# Minibinder substitutions against a Bacillales carboxysome shell protein

Target, a carboxysome shell protein from Bacillales: MVRALGMVETKGLATSIEVADAMLKNSHVSLVNQANVGGSLVTIFIEGNVSAVQNAVETGKAVAQQTGALLGCDVIPHPDASIKRLFR

Starting minibinder, 68 residues: MSRLDRETIEVYELMKNSLHYLFRKGRYSQARILIYLFVKEKFPKKSEKEVQELVSHVMEYTKKKAAQ

Here is the predicted structure of the unmutated complex.
Amino acid sequence: MVRALGMVETKGLATSIEVADAMLKNSHVSLVNQANVGGSLVTIFIEGNVSAVQNAVETGKAVAQQTGALLGCDVIPHPDASIKRLFR
Amino acid sequence: MSRLDRETIEVYELMKNSLHYLFRKGRYSQARILIYLFVKEKFPKKSEKEVQELVSHVMEYTKKKAAQ
């Protein structure tokens, strides 16, 4: 199974929880990490097959956009093996 | 070569495909966060100051490699 890495960065923990919940409910993906770096910025990391991760990130993006809290999002289709092992 | 230089190259080589992918898309914040998490896991004894220094060096090294 090809395992992509998805990321959604939000302003604030509350939005990040809503984003993570929506992504997990909408797609067959796994939550692999949550990072808070530099204050109130929170990044949610997910993995799964590429299309599932792409769909999840689009859902999370939409959720964060509703409150103006979206800072960024992306999907890495083929992350370095070392990165995937770190998060699992 | 210094420890910082060696560790910068080591982290870069382990993450370079993902970092260049993010750099090509202009996702510098996401790249920095990813390096931060990786450095914290790989070097758990480093202080926050040491972690941030290494993260910045990896970011700068990646930027230099992208310009080649």

The site comprised a strand surface including target Met7, Thr43, Phe45 and Cys73 to Ile76, a loop carrying Asp80, and a helix bearing Ser82, Ile83 and Leu86. The binder's first helix supplied mostly polar contacts, and its second mostly hydrophobic ones. All structures and binding outcomes were computed, not measured.

## M15K and Y36F

This variant was predicted to bind far more weakly than the starting design, which remained the parent sequence. Binder Met15, in the first helix, had rested against target Ile83, while Tyr36, in the second, had no consistent partner. The variant could not be placed reliably on the target. A charge beside Ile83 may have been unfavorable, but neither substitution was tested alone.

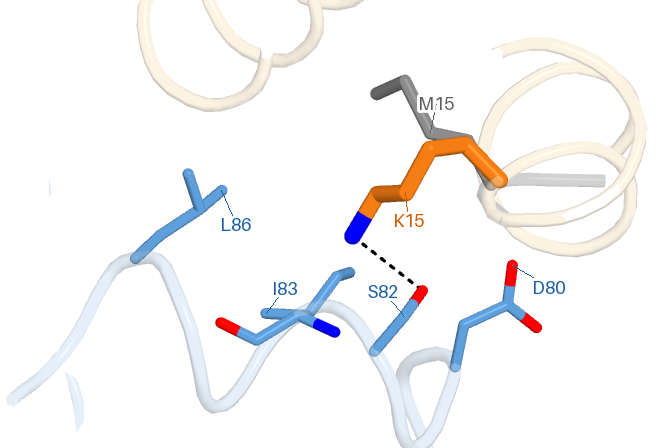
M15K near target Ser82 and Ile83, with the old side chain gray, the new one orange and target residues blue. Only one of the repeated predictions is pictured each time, with dashes for its possible hydrogen bonds; the discussion ignores those that don't recur across predictions.

## Q30L

Q30L appeared to enhance modeled binding greatly and was carried forward. Binder Gln30, in the second helix, had touched target Met7; leucine reached both Met7 and Cys73, although binder Ile33 lost contact with target Val37. A nonpolar side chain probably suited these sulfur-containing residues better than an amide, which is costly to bury without hydrogen bonds.

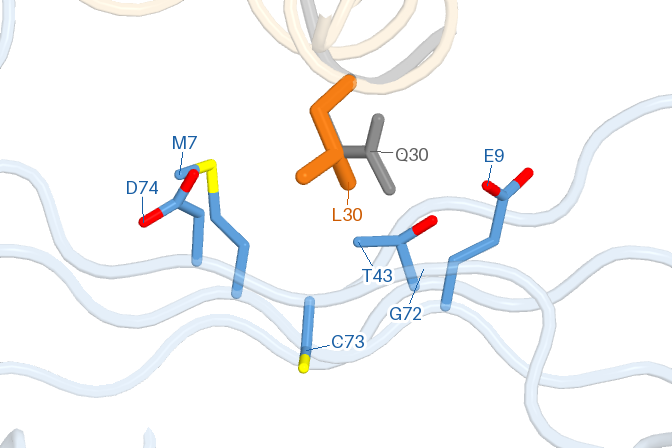
Q30L beside target Met7, Thr43 and Cys73.

## R27F

The prediction for R27F suggested far poorer binding than the parent sequence. Binder Arg27, in the loop between the helices, had formed a salt bridge with target Asp74. No dependable binding arrangement emerged with phenylalanine, plausibly because its ring offers a carboxylate neither positive charge nor a hydrogen bond.

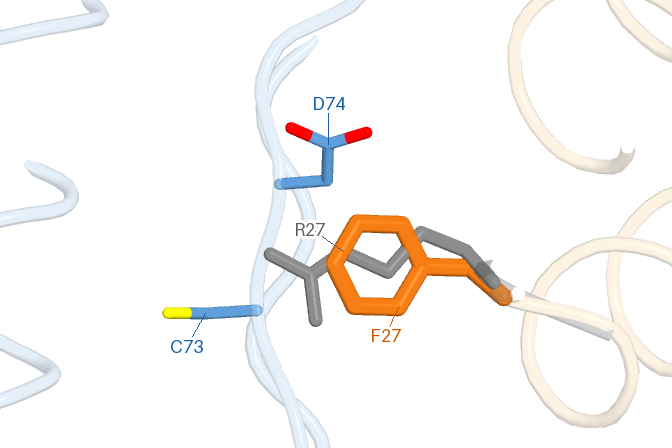
R27F near target Cys73 and Asp74.

## S18V and Y21R

This pair was expected to leave the binder much less able to bind. In the first helix, binder Ser18 had hydrogen-bonded to the backbone and side chain of target Asp80, while Tyr21 had bonded to the target's Val75 backbone and lain against Ile76 and Pro77. The variant's placement was uncertain, and losing either set of interactions could have been responsible.

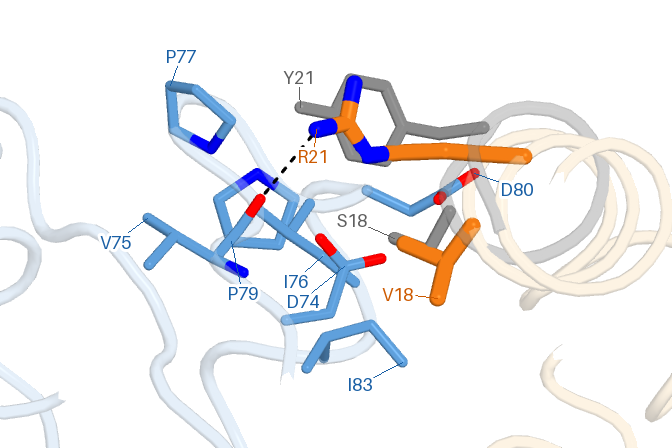
S18V and Y21R along target Val75, Ile76, Pro77 and Asp80.

## M15H and N17R

Together, these first-helix substitutions made predicted binding far worse. Binder His15 exchanged methionine's packing against target Ile83 for a hydrogen bond to Ser82. Arg17 gave up asparagine's side-chain bond to target Asp80 and reached the backbone of His78 and Pro79. Binder Leu14 and Phe38 lost their packing against target Ser82, and binder Lys42 came near the like-charged target Arg85. The new hydrogen bonds apparently did not offset these costs.

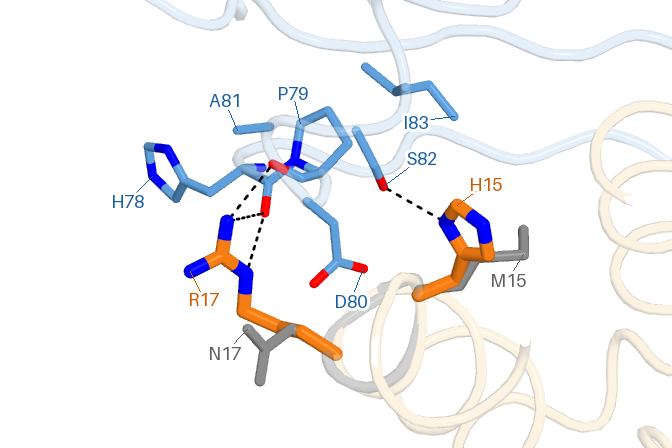
M15H and N17R around target His78, Asp80, Ser82 and Ile83.

## N17Y and F38W

Against this variant, the parent sequence held the computed advantage. Binder Tyr17 lay against target Asp80, keeping the backbone hydrogen bond but losing the side-chain one. In the second helix, Trp38 met the same target residues as phenylalanine: Ser82, Ile83 and Leu86. The larger ring found no new partner, though the loss could not be assigned to either substitution.

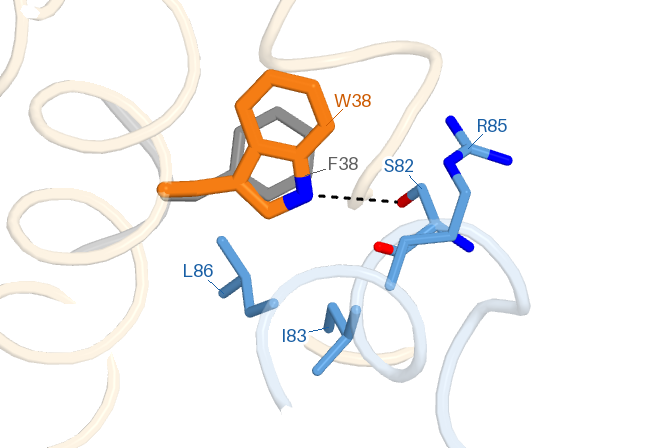
F38W against target Ser82, Ile83 and Leu86.

## L14E and L30Q

In this variant, modeled binding was far weaker than in the parent sequence. Binder Glu14, in the first helix, gained a salt bridge with target Arg85 but lost leucine's packing against Ser82. Restoring Gln30 removed the contact with target Cys73. Given the earlier effect of Q30L alone, the reversal probably explained much of the decline.

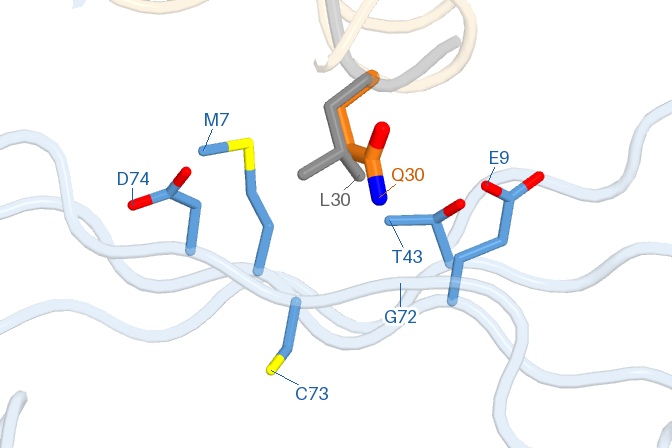
L30Q beside target Met7 and Cys73.

## I33L

Modeled alone, I33L appeared to impair binding severely. At this second-helix position, both side chains touched target Thr43 and Phase45's shared surface, but leucine contacted Ala35 in place of Glu9. Binder Leu37 also lost target Asn33. These modest shifts did not readily explain so large an effect; leucine's different branching may have fitted the strands poorly.

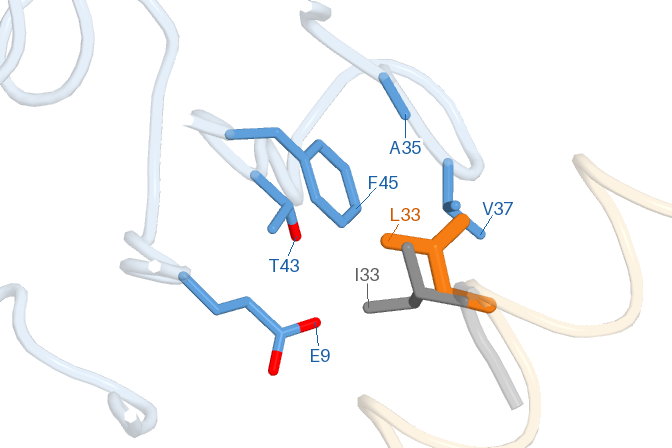
I33L among target Glu9, Ala35, Thr43 and Phe45.

## E41S

The calculation for E41S suggested essentially unchanged binding, and the parent sequence was retained. Binder Glu41, in the second helix, had only grazed target Leu86, and serine made no lasting contact. There was seemingly little to lose.

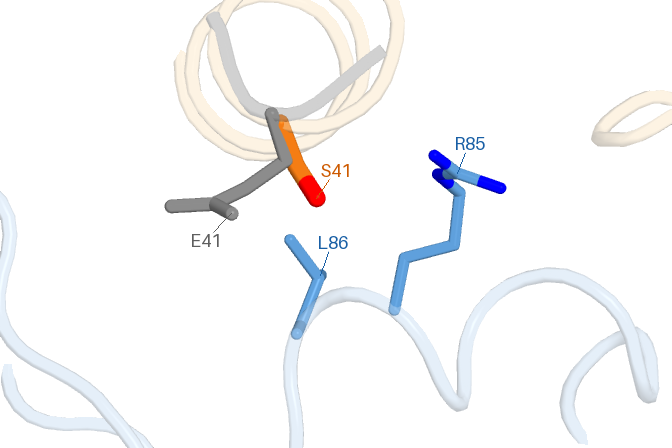
E41S near target Arg85 and Leu86.

## N17F

N17F was predicted to leave the binder about as able to bind, and was not adopted. Phenylalanine kept the backbone hydrogen bond to target Asp80 and replaced asparagine's side-chain bond with packing. That bond therefore looked dispensable, suggesting that its loss alone did not explain the earlier pairs containing N17R or N17Y.

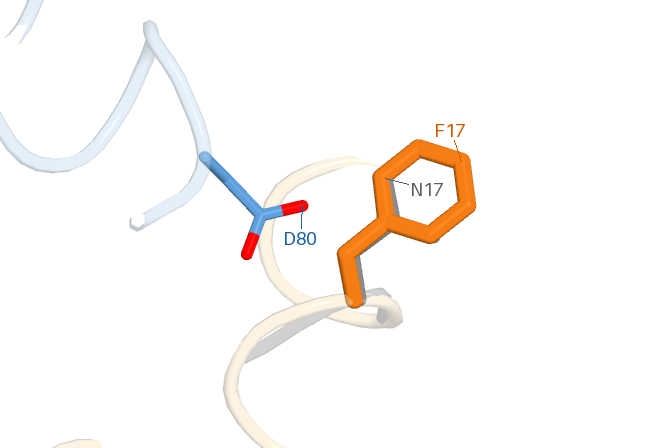
N17F beside target Asp80.

## Y21H and R27H

These substitutions improved predicted binding, and both entered the parent sequence. Binder His21 kept tyrosine's contacts with the target's Val75 backbone and Ile76, lost Pro77, and added a hydrogen bond to Asp74. His27 replaced arginine's salt bridge with another hydrogen bond to Asp74. Two compact donors may have suited this carboxylate, which still paired with binder Lys25, but their contributions were not separated.

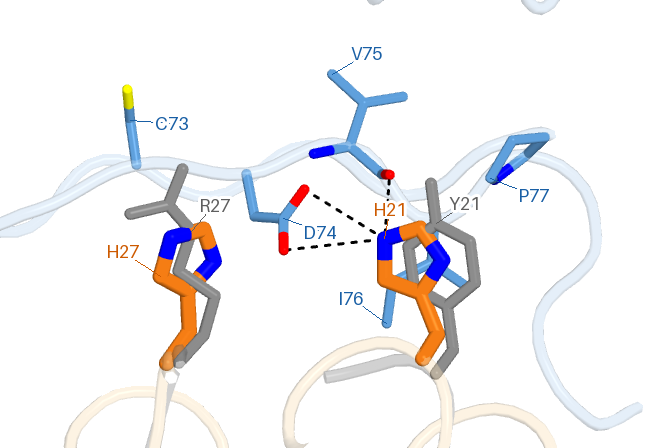
Y21H and R27H around target Asp74, Val75 and Ile76.

## E41Q

E41Q and the parent sequence roughly tied in computed binding, so glutamate stayed. In this background, binder Glu41 touched target Arg85, whereas glutamine touched Leu86. As with serine, the result suggested a tolerant position at the edge of the interface.

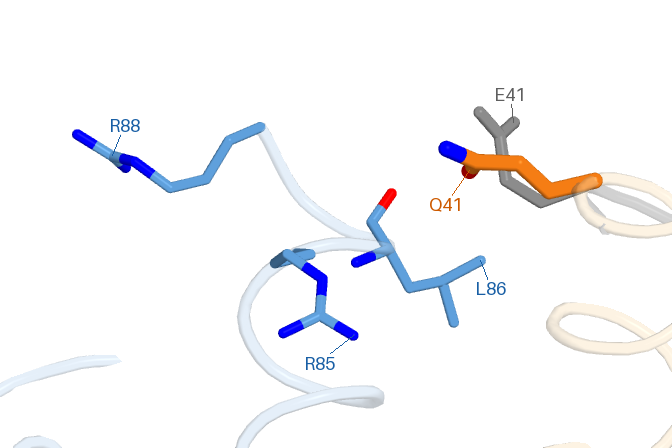
E41Q near target Arg85, Leu86 and Arg88.

## L14I and S18G

With this pair, predicted binding was much weaker than in the parent sequence. Binder Ile14 lost leucine's backbone hydrogen bond to target Ser82 and only brushed the surface. Gly18 kept just its backbone bond to target Asp80, losing the hydroxyl's bonds and the contact with Ile76. Glycine can also destabilize helices, so either substitution could have contributed.

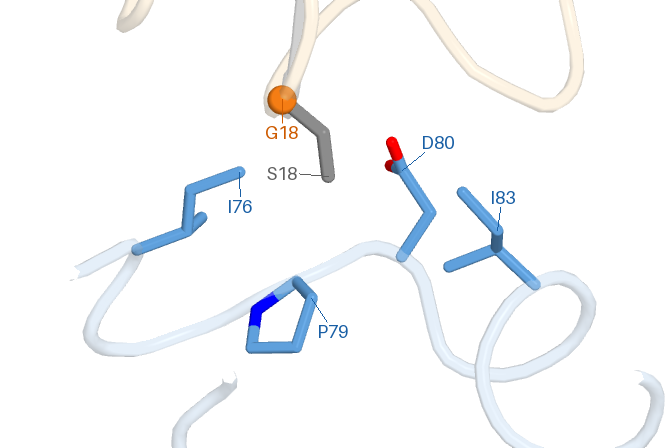
S18G beside target Ile76 and Asp80.

## I33A

I33A appeared to enhance binding in the model and was carried forward. Alanine still touched target Thr43 and Phe45. Binder Tyr36 now reached target Val37 and binder Leu22 reached target Met7, although some packing was lost, including binder Leu37 against target Ala35. A small side chain may have let the helix settle against the strands, consistent with leucine's poor showing here.

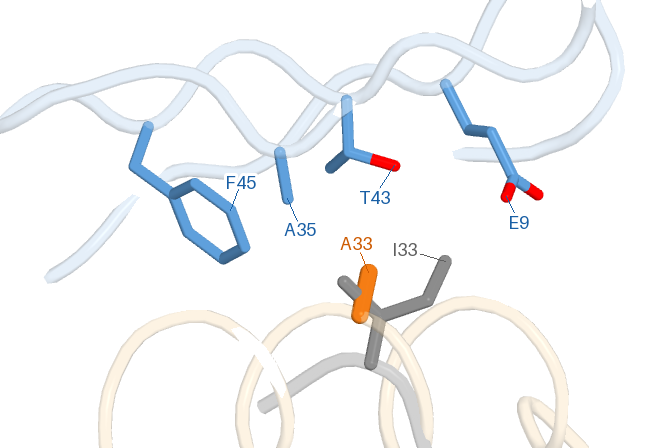
I33A facing target Thr43 and Phe45.

## F38S

Modeling F38S suggested poorer binding than the new parent sequence. Binder Phe38 had covered target Ser82 and Ile83, whereas serine scarcely reached Leu86. Binder Leu34 and Leu37 also lost target Leu5 and Leu86, respectively. The ring probably supported a wider hydrophobic patch that a small polar residue could not maintain.

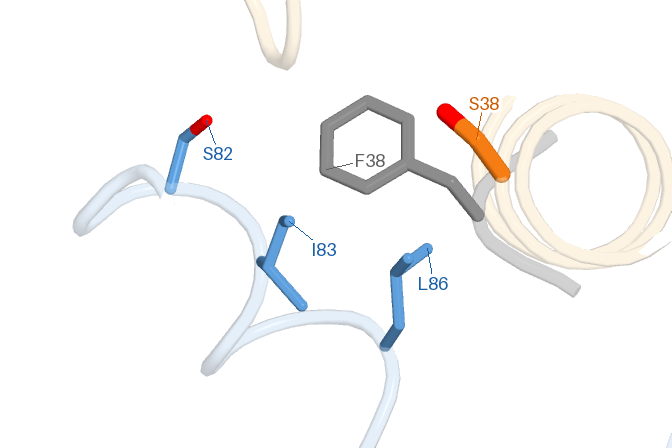
F38S near target Ser82, Ile83 and Leu86.

## L14I and E41W

This combination made computed binding worse. Binder Ile14 again lost the backbone hydrogen bond to target Ser82. Trp41 touched target Arg85 as well as Leu86, while binder Phe38 shifted from target Ser82 and Ile83 to Leu86. Both variants containing L14I fared poorly, which cast suspicion on it without isolating its effect.

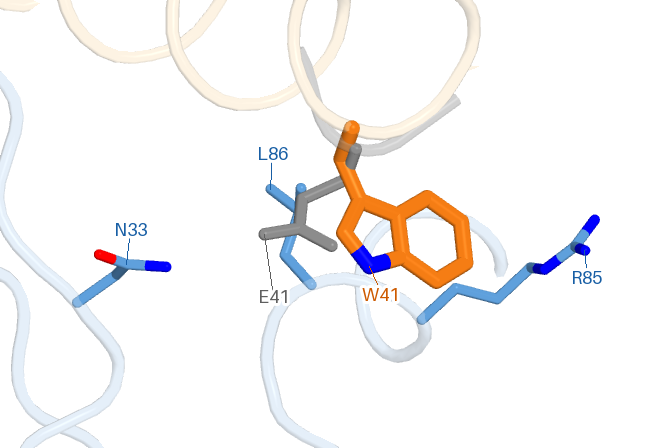
E41W among target Asn33, Arg85 and Leu86.

## The design with Y21H, R27H, Q30L and I33A

The best design carried these four substitutions. It had a confidently modeled interface and was predicted to bind far better than the starting design.

Final sequence: MSRLDRETIEVYELMKNSLHHLFRKGHYSLARALIYLFVKEKFPKKSEKEVQELVSHVMEYTKKKAAQ

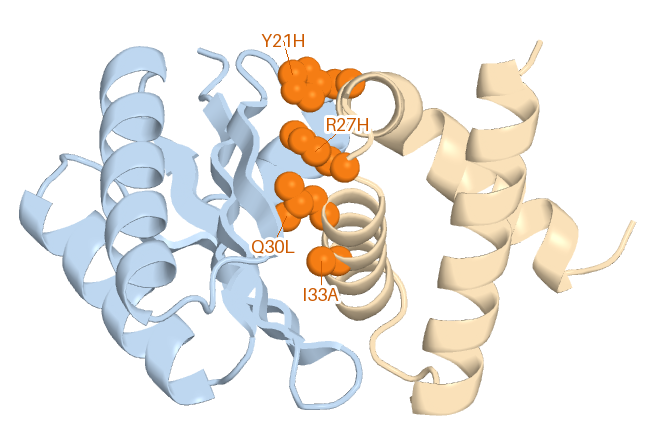
The final complex, with the target pale blue, the binder pale orange and the substituted side chains as orange spheres.

The predictions favored hydrogen-bond donors facing the target's aspartates: binder Ser18 at Asp80, and His21 and His27 at Asp74, alongside the Lys25 salt bridge. Elsewhere they favored nonpolar side chains of suitable size: Leu30 against target Met7 and Cys73, a small Ala33 over target Thr43 and Phe45, and Leu14, Met15 and Phe38 around target Ser82 and Ile83. Binder position 17 tolerated phenylalanine, and position 41 serine or glutamine.

The clearest binder choices to avoid were phenylalanine at 27, glutamine at 30, leucine at 33 and serine at 38. The predictions also disfavored replacing Leu14, Met15 or Ser18, though that evidence came only from paired substitutions.